# Shaping a nanobody against a YCII-related protein

The target is a YCII-related domain-containing protein from Actinomycetes. Its site combines a helical stretch rich in charged side chains with a neighbouring strand whose backbone is available for hydrogen bonding.

Target sequence: MPFYLVRYAYTGDPAGRDAHRPEHKTYLAAAADRGLILGSGPFAAGEDPGAAMIYDAADRQDVVDVVEGDPFRKHGYVASYDITEWIPIVGPWAVAAVGGKS

Starting nanobody: QVQLQESGGGLVQAGGSLRLSCAVSGSDIIIISAGWYRQAPGKQREFVASILSSGKTSYRDSVKGRFTISRDNAKNTVYLQMNSLKPEDTAVYYCNAAIAYRSNPNTVRDYWGQGTQVTVSS

This is the structural model for those sequences.
């Protein structure tokens, strides 16, 4: 039931990311099909290179395991990432969380 | 500061074995995951093996059954046992670790060693 906000900061190797982007997308899509990832996407052009994901996972370790299996992590394109437990209070994810009540 | 120091590289004949070690130093750190990568001259760096804090391992297909990654959390050390070495395994091998400080466990940073040369002669 806990939600986690994950943010990637990418390295300065966009050619490497482009080369492995199909594998990366397939990996994240599989996690989304399992209900682990509710949303994922890169930051817009002009922002520092990175991505954000929202997880619905049993615990923090499940999030770590998915992140560390990501082709972008395994090939060294993610310089750092943050994992923050996040409590959706408003919006459709508050409904999905069931525990979004105050 | 976190530092990764590889050791155990060298020259070995084909069919031989080497064990690489990666000592991770730093105060109050948690090793979230660790791995080994290699880079041959004129080639891109490639993934070799990884081990998660859960103990789950992954290997490049060409090394499965020959290489074994392990970690000793008490010593903050990561190992790569390389058996049945082939000339194609010749490369600089880099240790990698995803590390958080206990004071800020939400942020995980990627660290790299300086590399150790492995040369397999025929």
């Amino acid at each position: 039931m806990p939600f986690y906000l994950v943010r990637y900061a990418y390295t300065g190797d966009p050619a490497g990311r482009d080369a492995h982007r199909p594998e990366h997308k397939t990996y994240l899509a599989a996690a989304a099909d399992r209900g682990l990832i509710l949303g994922s996407g890169p930051f817009a052009a002009g922002e520092d290179p990175g991505a954000a994901m929202i997880y619905d996972a049993a615990d923090r370790q499940d999030v770590v395991d998915v992140v560390e299996g990501d082709p972008f992590r395994k090939h060294g394109y993610v310089a750092s990432y943050d994992i923050t437990e996040w409590i959706p209070i408003v919006g459709p994810w508050a409904v999905a969380a069931v525990g979004g009540k105050s | 500061q976190v530092q990764l120091q590889e050791s155990g590289g060298g020259l070995v004949q084909a069919g031989g074995s080497l064990r690489l070690s990666c000592a991770v130093s730093g105060s109050d750190i948690i090793i979230i995951s660790a791995g080994w990568y290699r880079q041959a001259p004129g080639k891109q760096r490639e993934f070799v093996a990884s081990i998660l804090s859960s103990g789950k391992t992954s290997y490049r297909d060409s090394v499965k059954g020959r290489f074994t990654i392990s970690r000793d959390n008490a010593k903050n050390t990561v190992y790569l046992q390389m058996n049945s070495l082939k000339p194609e395994d010749t490369a600089v091998y880099y240790c990698n670790a995803a590390i958080a400080y206990r004071s800020n466990p939400n942020t995980v940073r990627d660290y790299w060693g300086q590399g150790t040369q492995v040369t397999v002669s025929s």

Numbering runs sequentially along each chain, without an antibody scheme. Every structure and outcome here is a computed view of the interface, and none comes from an experiment. Each mutant is made from the incumbent, the best design so far, and compared with it.

## A98M

Problem: What happens when the binder's small A98, in CDR3, becomes methionine?

Solution: Predicted affinity decreases. Alanine only grazes target E68 and R73, whereas methionine rests against target R73 and Y81. Despite new contacts in CDR1, binder D110 loses its salt bridge to R73 and binder L52 leaves target D65, suggesting that the added bulk disturbs its neighbours.

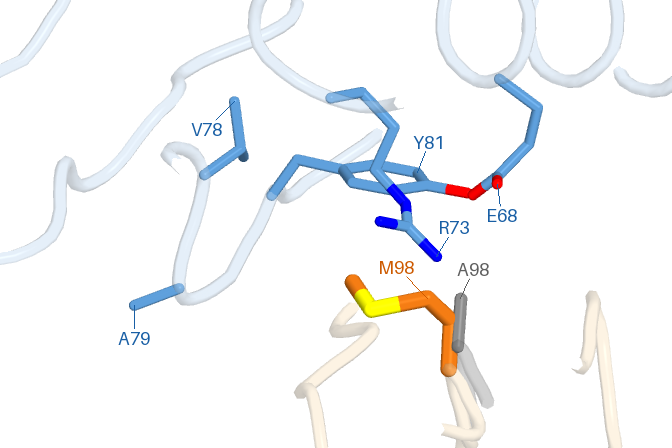
A98M beside target E68, R73 and Y81, with the old side chain gray, the new one orange and target residues blue. The close-ups each come from a single predicted structure, whose polar contacts are dashed; only those that persist from model to model count as bonds in the text.

## S58D

Problem: How does aspartate fare in place of S58 in CDR2?

Solution: Predicted affinity increases, and S58D is carried forward. Serine hardly reaches target K74, but aspartate forms a salt bridge with it. That pairing of opposite charges is the likely reason.

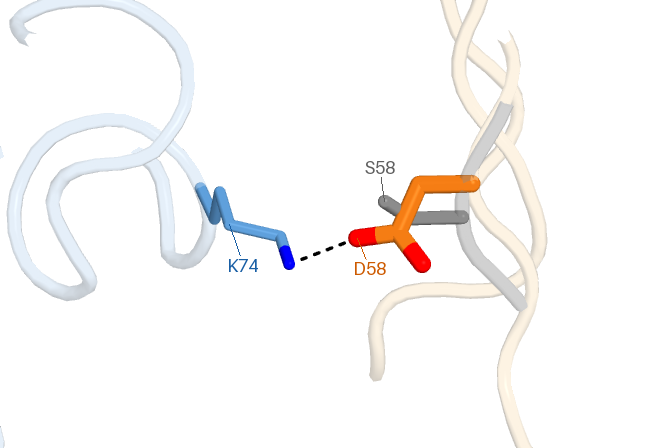
S58D beside target K74.

## S33K

Problem: Suppose S33 in CDR1 becomes lysine. What follows?

Solution: Predicted affinity holds steady, so the incumbent stays. Serine hydrogen-bonds to target E68 and R73. Lysine gives up R73 but forms a salt bridge with E68 and bonds to its backbone, apparently an even trade.

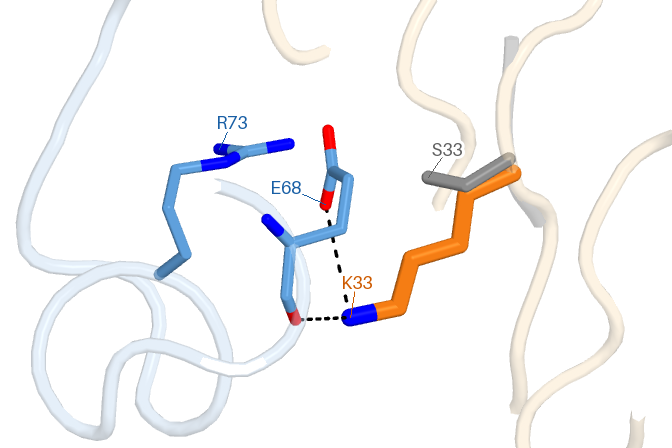
S33K beside target E68 and R73.

## S33G

Problem: And if the same serine becomes glycine?

Solution: Predicted affinity decreases. Without a side chain, the position loses its hold on target E68 and R73. A new salt bridge from binder K56 to target D65 seems insufficient to compensate.

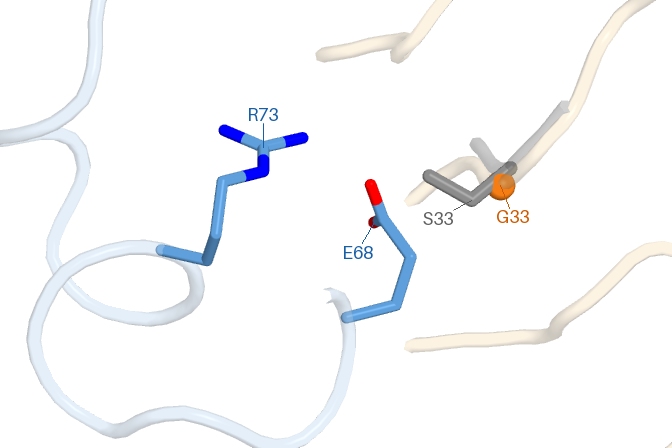
S33G with target E68 and R73.

## L52H

Problem: What does histidine do in place of L52 in CDR2?

Solution: Predicted affinity decreases sharply. Leucine lies against target D65 and E68. The mutant cannot be placed reliably on the target, so there are no new contacts to explain the loss.

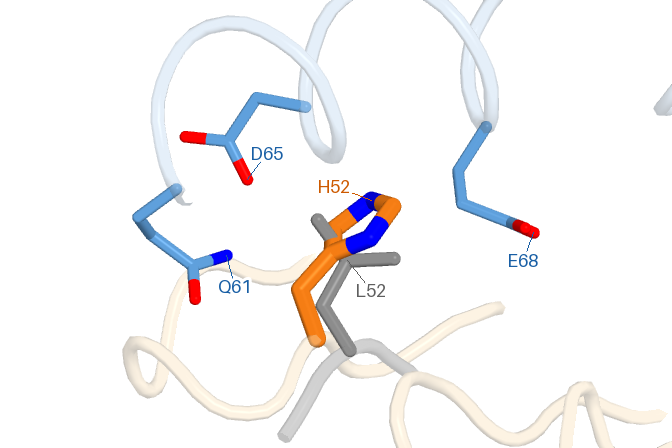
L52H near target Q61, D65 and E68.

## N96Y

Problem: N96 sits at the base of CDR3. What if it becomes tyrosine?

Solution: The change decreases predicted affinity. Asparagine hydrogen-bonds to target R73, while tyrosine finds no stable partner, and binder D110 loses its packing against target A79. The compact amide probably fits where the ring does not.

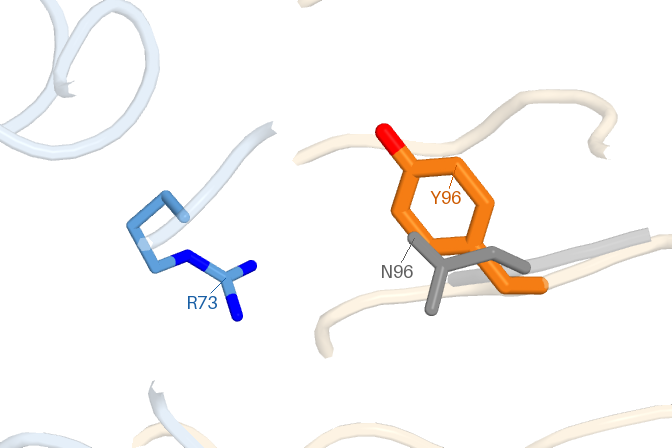
N96Y beside target R73.

## D58Y

Problem: How does tyrosine compare with the binder's D58?

Solution: Predicted affinity decreases. The ring lies against target G69 and K74, but the salt bridge to K74 is gone. Complementary charge appears to be worth more here than added surface.

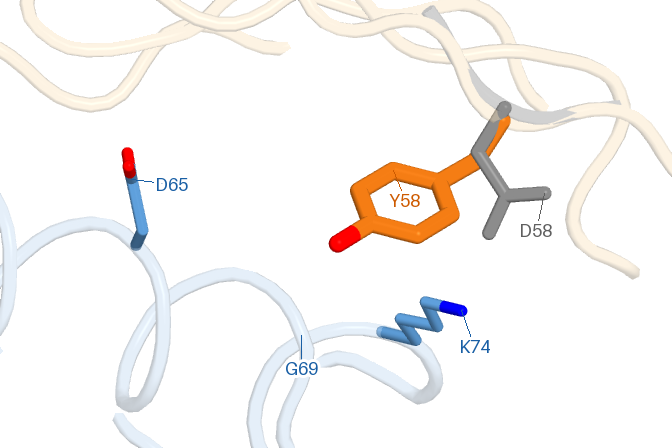
D58Y near target D65, G69 and K74.

## R109H

Problem: What comes of exchanging R109 in CDR3 for histidine?

Solution: Predicted affinity is essentially unchanged, and arginine stays. Both side chains lean on target S80, a contact that does not seem to need arginine's charge or length.

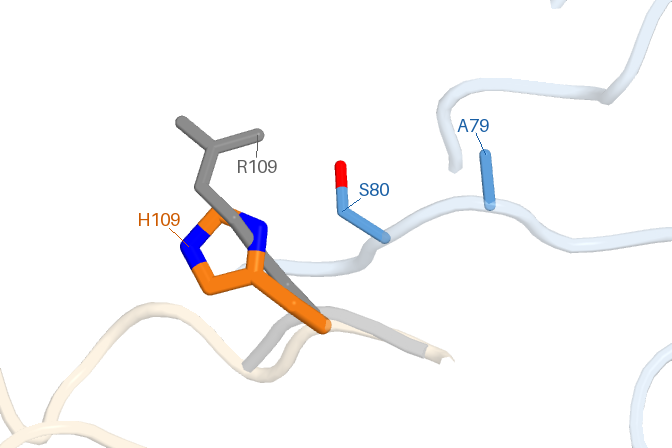
R109H beside target A79 and S80.

## S54R+T107P

Problem: What happens with arginine at 54 in CDR2 and proline at 107 in CDR3 together?

Solution: Predicted affinity increases, making this mutant the incumbent. Where serine had no lasting contact, arginine touches target Q61 and forms salt bridges with target D62 and D65. Proline, like threonine, only skims the target strand.

Nearby, binder S53 gains a hydrogen bond to target Q61, and binder P105 engages target R60. Binder N106 loses its backbone pairing with target I83, and binder R109 leaves target S80. This mutant alone cannot divide the credit between the changes.

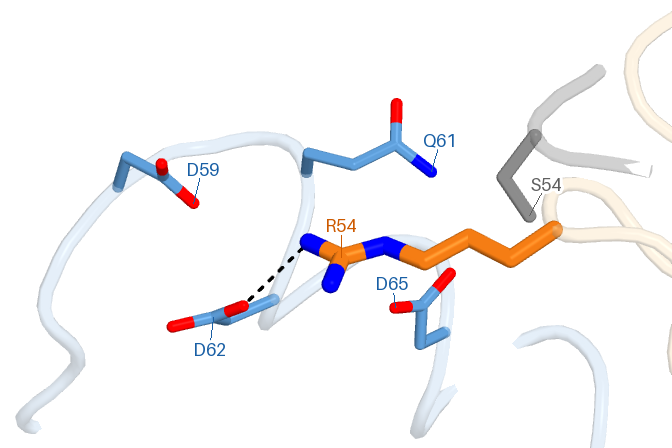
S54R near target D59, Q61, D62 and D65.

## I32L+L52K

Problem: How does the binder respond to leucine at 32 in CDR1 plus lysine at 52?

Solution: Predicted affinity decreases steeply. Both original residues press against target E68, and the mutant has no dependable modelled position. An acidic neighbour is evidently no guarantee that adding lysine helps, although either change could be responsible.

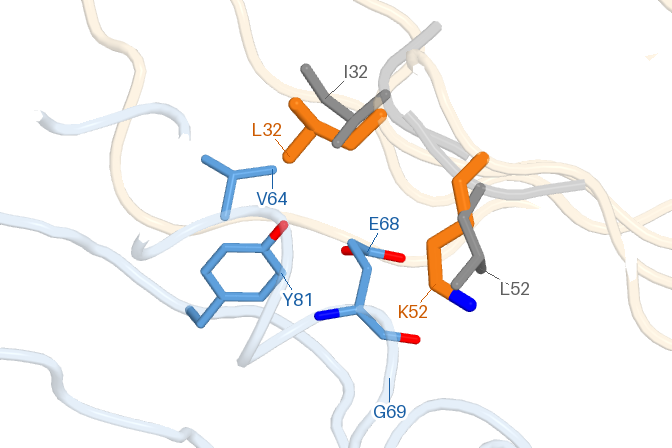
I32L+L52K laid onto the earlier design's pose, near target V64, E68, G69 and Y81.

## S33L+R54N

Problem: What about leucine at binder position 33 with asparagine at 54?

Solution: There is a large decrease in predicted affinity, and no trustworthy complex emerges. Leucine cannot reproduce serine's hydrogen bond to target E68, nor asparagine the salt bridges to target D62 and D65. These are plausible costs, but their shares are unknown.

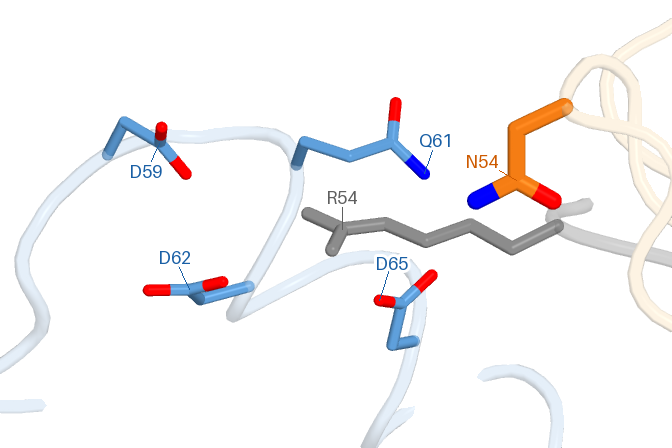
R54N near target D59, Q61, D62 and D65.

## R54S

Problem: What if binder R54 returns to serine while P107 remains?

Solution: Predicted affinity stays about level, and the incumbent keeps arginine. The salt bridges to target D62 and D65 vanish at little apparent cost, perhaps because exposed charges are already well served by water. This points to T107P as the main source of the earlier gain.

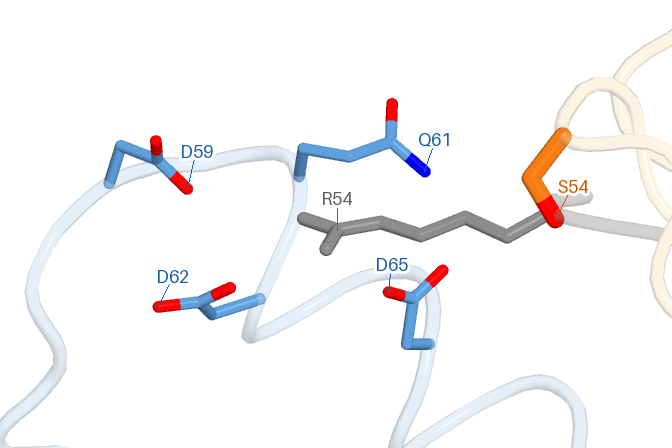
R54S near target D59, Q61, D62 and D65.

## P107K

Problem: How does lysine fare in place of the binder's P107?

Solution: Predicted affinity decreases. Both residues merely brush target S80, Y81 and D82, but their neighbours shift. Binder P105 loses packing against target R60, while binder N106 leaves target D82 and alters its bonding to target I83. Proline may help by restricting the shape of CDR3.

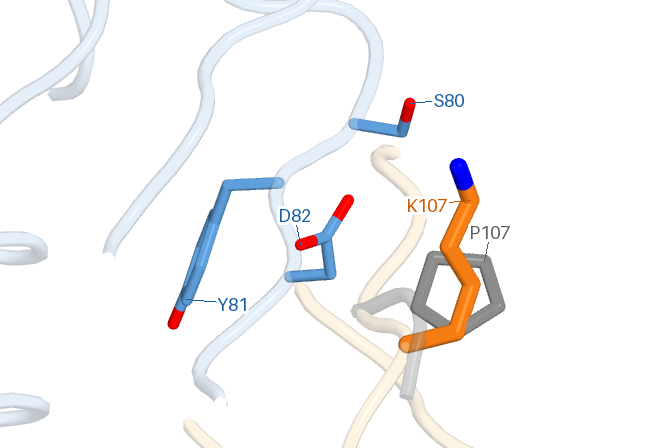
P107K beside target S80, Y81 and D82.

## I32V

Problem: What follows from shortening the binder's I32 to valine?

Solution: Predicted affinity hardly moves, so isoleucine stays. Its packing against target E68 gives way to light contact with target V64, E68 and Y81, suggesting that the extra carbon contributes little.

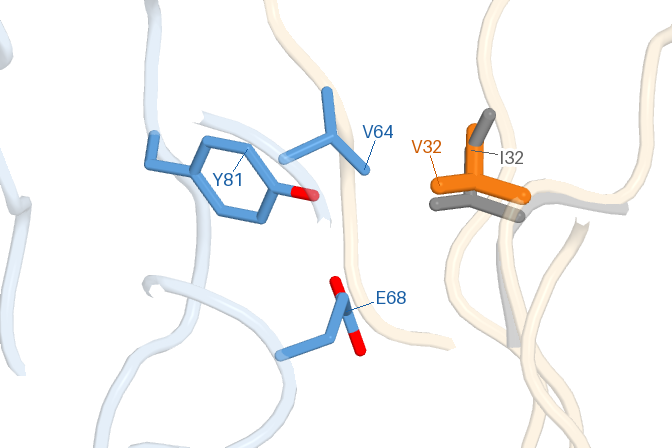
I32V near target V64, E68 and Y81.

## D110M

Problem: What happens when D110 in CDR3 becomes methionine?

Solution: Predicted affinity increases, and D110M joins the incumbent. Aspartate's salt bridge to target R73 is lost, but methionine nestles against target R73, V78, A79 and Y81 and keeps the backbone hydrogen bond to A79. Binder N96 also regains its bond to R73. Covering this partly nonpolar patch probably outweighs the lost charge pair.

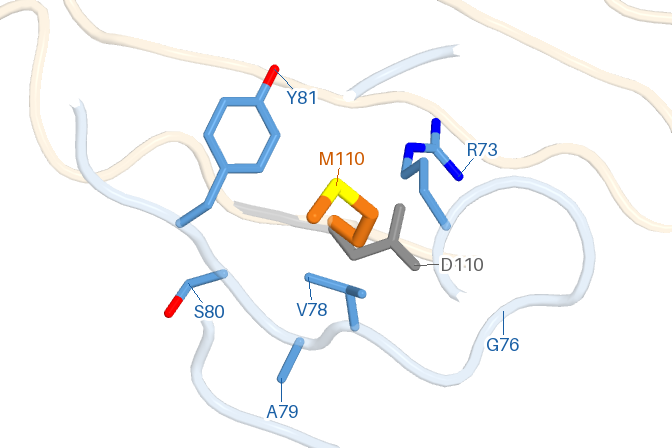
D110M among target R73, V78, A79 and Y81.

## S53N

Problem: How does asparagine compare with S53 in CDR2?

Solution: Predicted affinity is much the same, and serine remains. Its hydrogen bond to target Q61 disappears without replacement, so that bond seems dispensable.

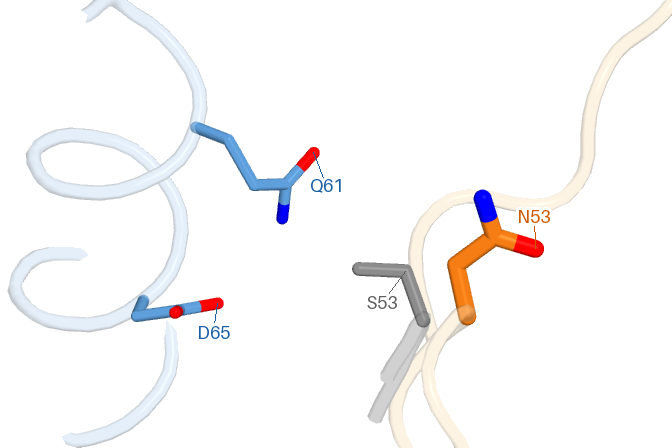
S53N near target Q61 and D65.

## L52R

Problem: Suppose the binder's L52 becomes arginine. What then?

Solution: Predicted affinity shows no clear change, leaving leucine in place. Arginine preserves the packing against target E68 and adds a hydrogen bond to the backbone of target D65. Its flexible stem may stand in for leucine.

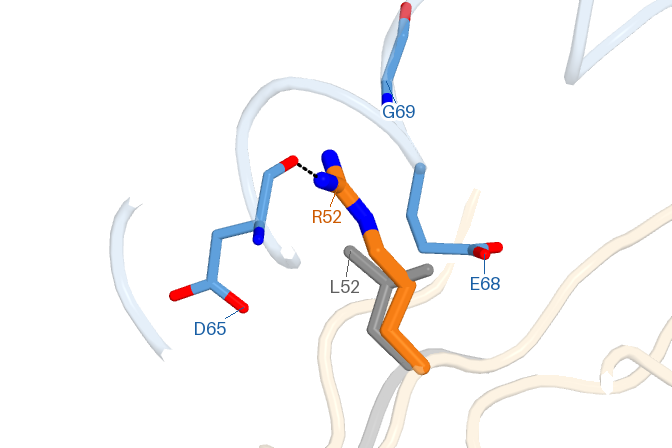
L52R near target D65, E68 and G69.

## L52F+D58N

Problem: What do phenylalanine at 52 and asparagine at 58 do together in CDR2?

Solution: Predicted affinity decreases greatly. Phenylalanine still meets target E68, and binder R109 regains contact with target S80, but neutral asparagine loses the salt bridge to target K74. The missing charge and the bulky ring may both contribute, since neither change is tested alone.

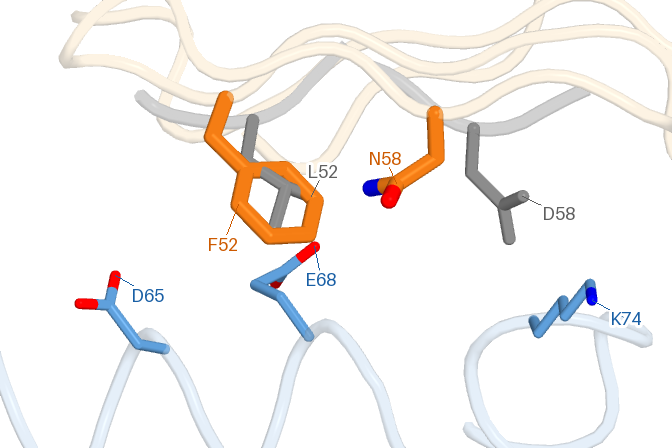
L52F+D58N near target D65, E68 and K74.

## S54R+S58D+T107P+D110M

The best design overall carries these four changes. Its predicted affinity is far above that of the starting nanobody, and its interface is modelled with confidence.

Final sequence: QVQLQESGGGLVQAGGSLRLSCAVSGSDIIIISAGWYRQAPGKQREFVASILSRGKTDYRDSVKGRFTISRDNAKNTVYLQMNSLKPEDTAVYYCNAAIAYRSNPNPVRMYWGQGTQVTVSS

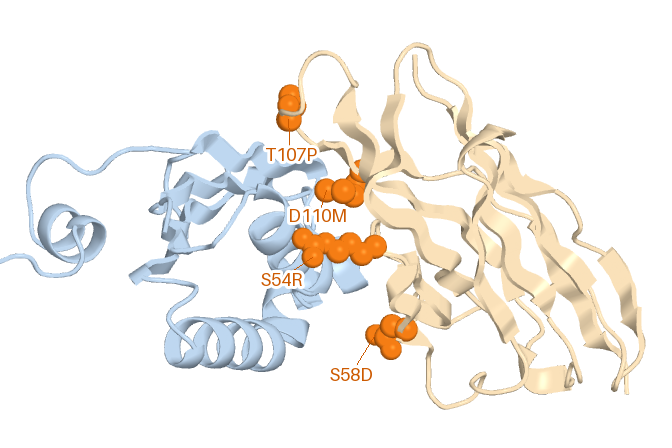
The whole final complex, with the target pale blue, the binder pale orange and side chains that differ from the start as orange spheres.

## What this target wants from a binder

Along the strand, the predictions favor a CDR3 that pairs backbone to backbone, with binder V108 opposite target Y81 and binder M110 opposite target A79. They prefer methionine to aspartate at 110, where it covers the patch beside target R73, and proline at 107, probably for loop shape.

Along the helical stretch, they favor well-placed polar partners. Binder D58 supplies a negative charge for target K74, which framework residues Y37 and F47 also contact. Binder position 33 does best with a side chain that can hydrogen-bond to target E68, and position 96 with a compact amide for target R73. At binder position 52, either leucine or arginine serves to pack against E68. Binder positions 32, 53, 54 and 109 tolerate the single changes tried, even when salt bridges are lost.

The predictions argue against removing the binder's charge at 58, stripping the side chain from 33, or adding bulk at 96 and 98. Position 52 calls for particular care: histidine alone brings a large decrease in predicted affinity, as do the paired changes containing lysine or phenylalanine.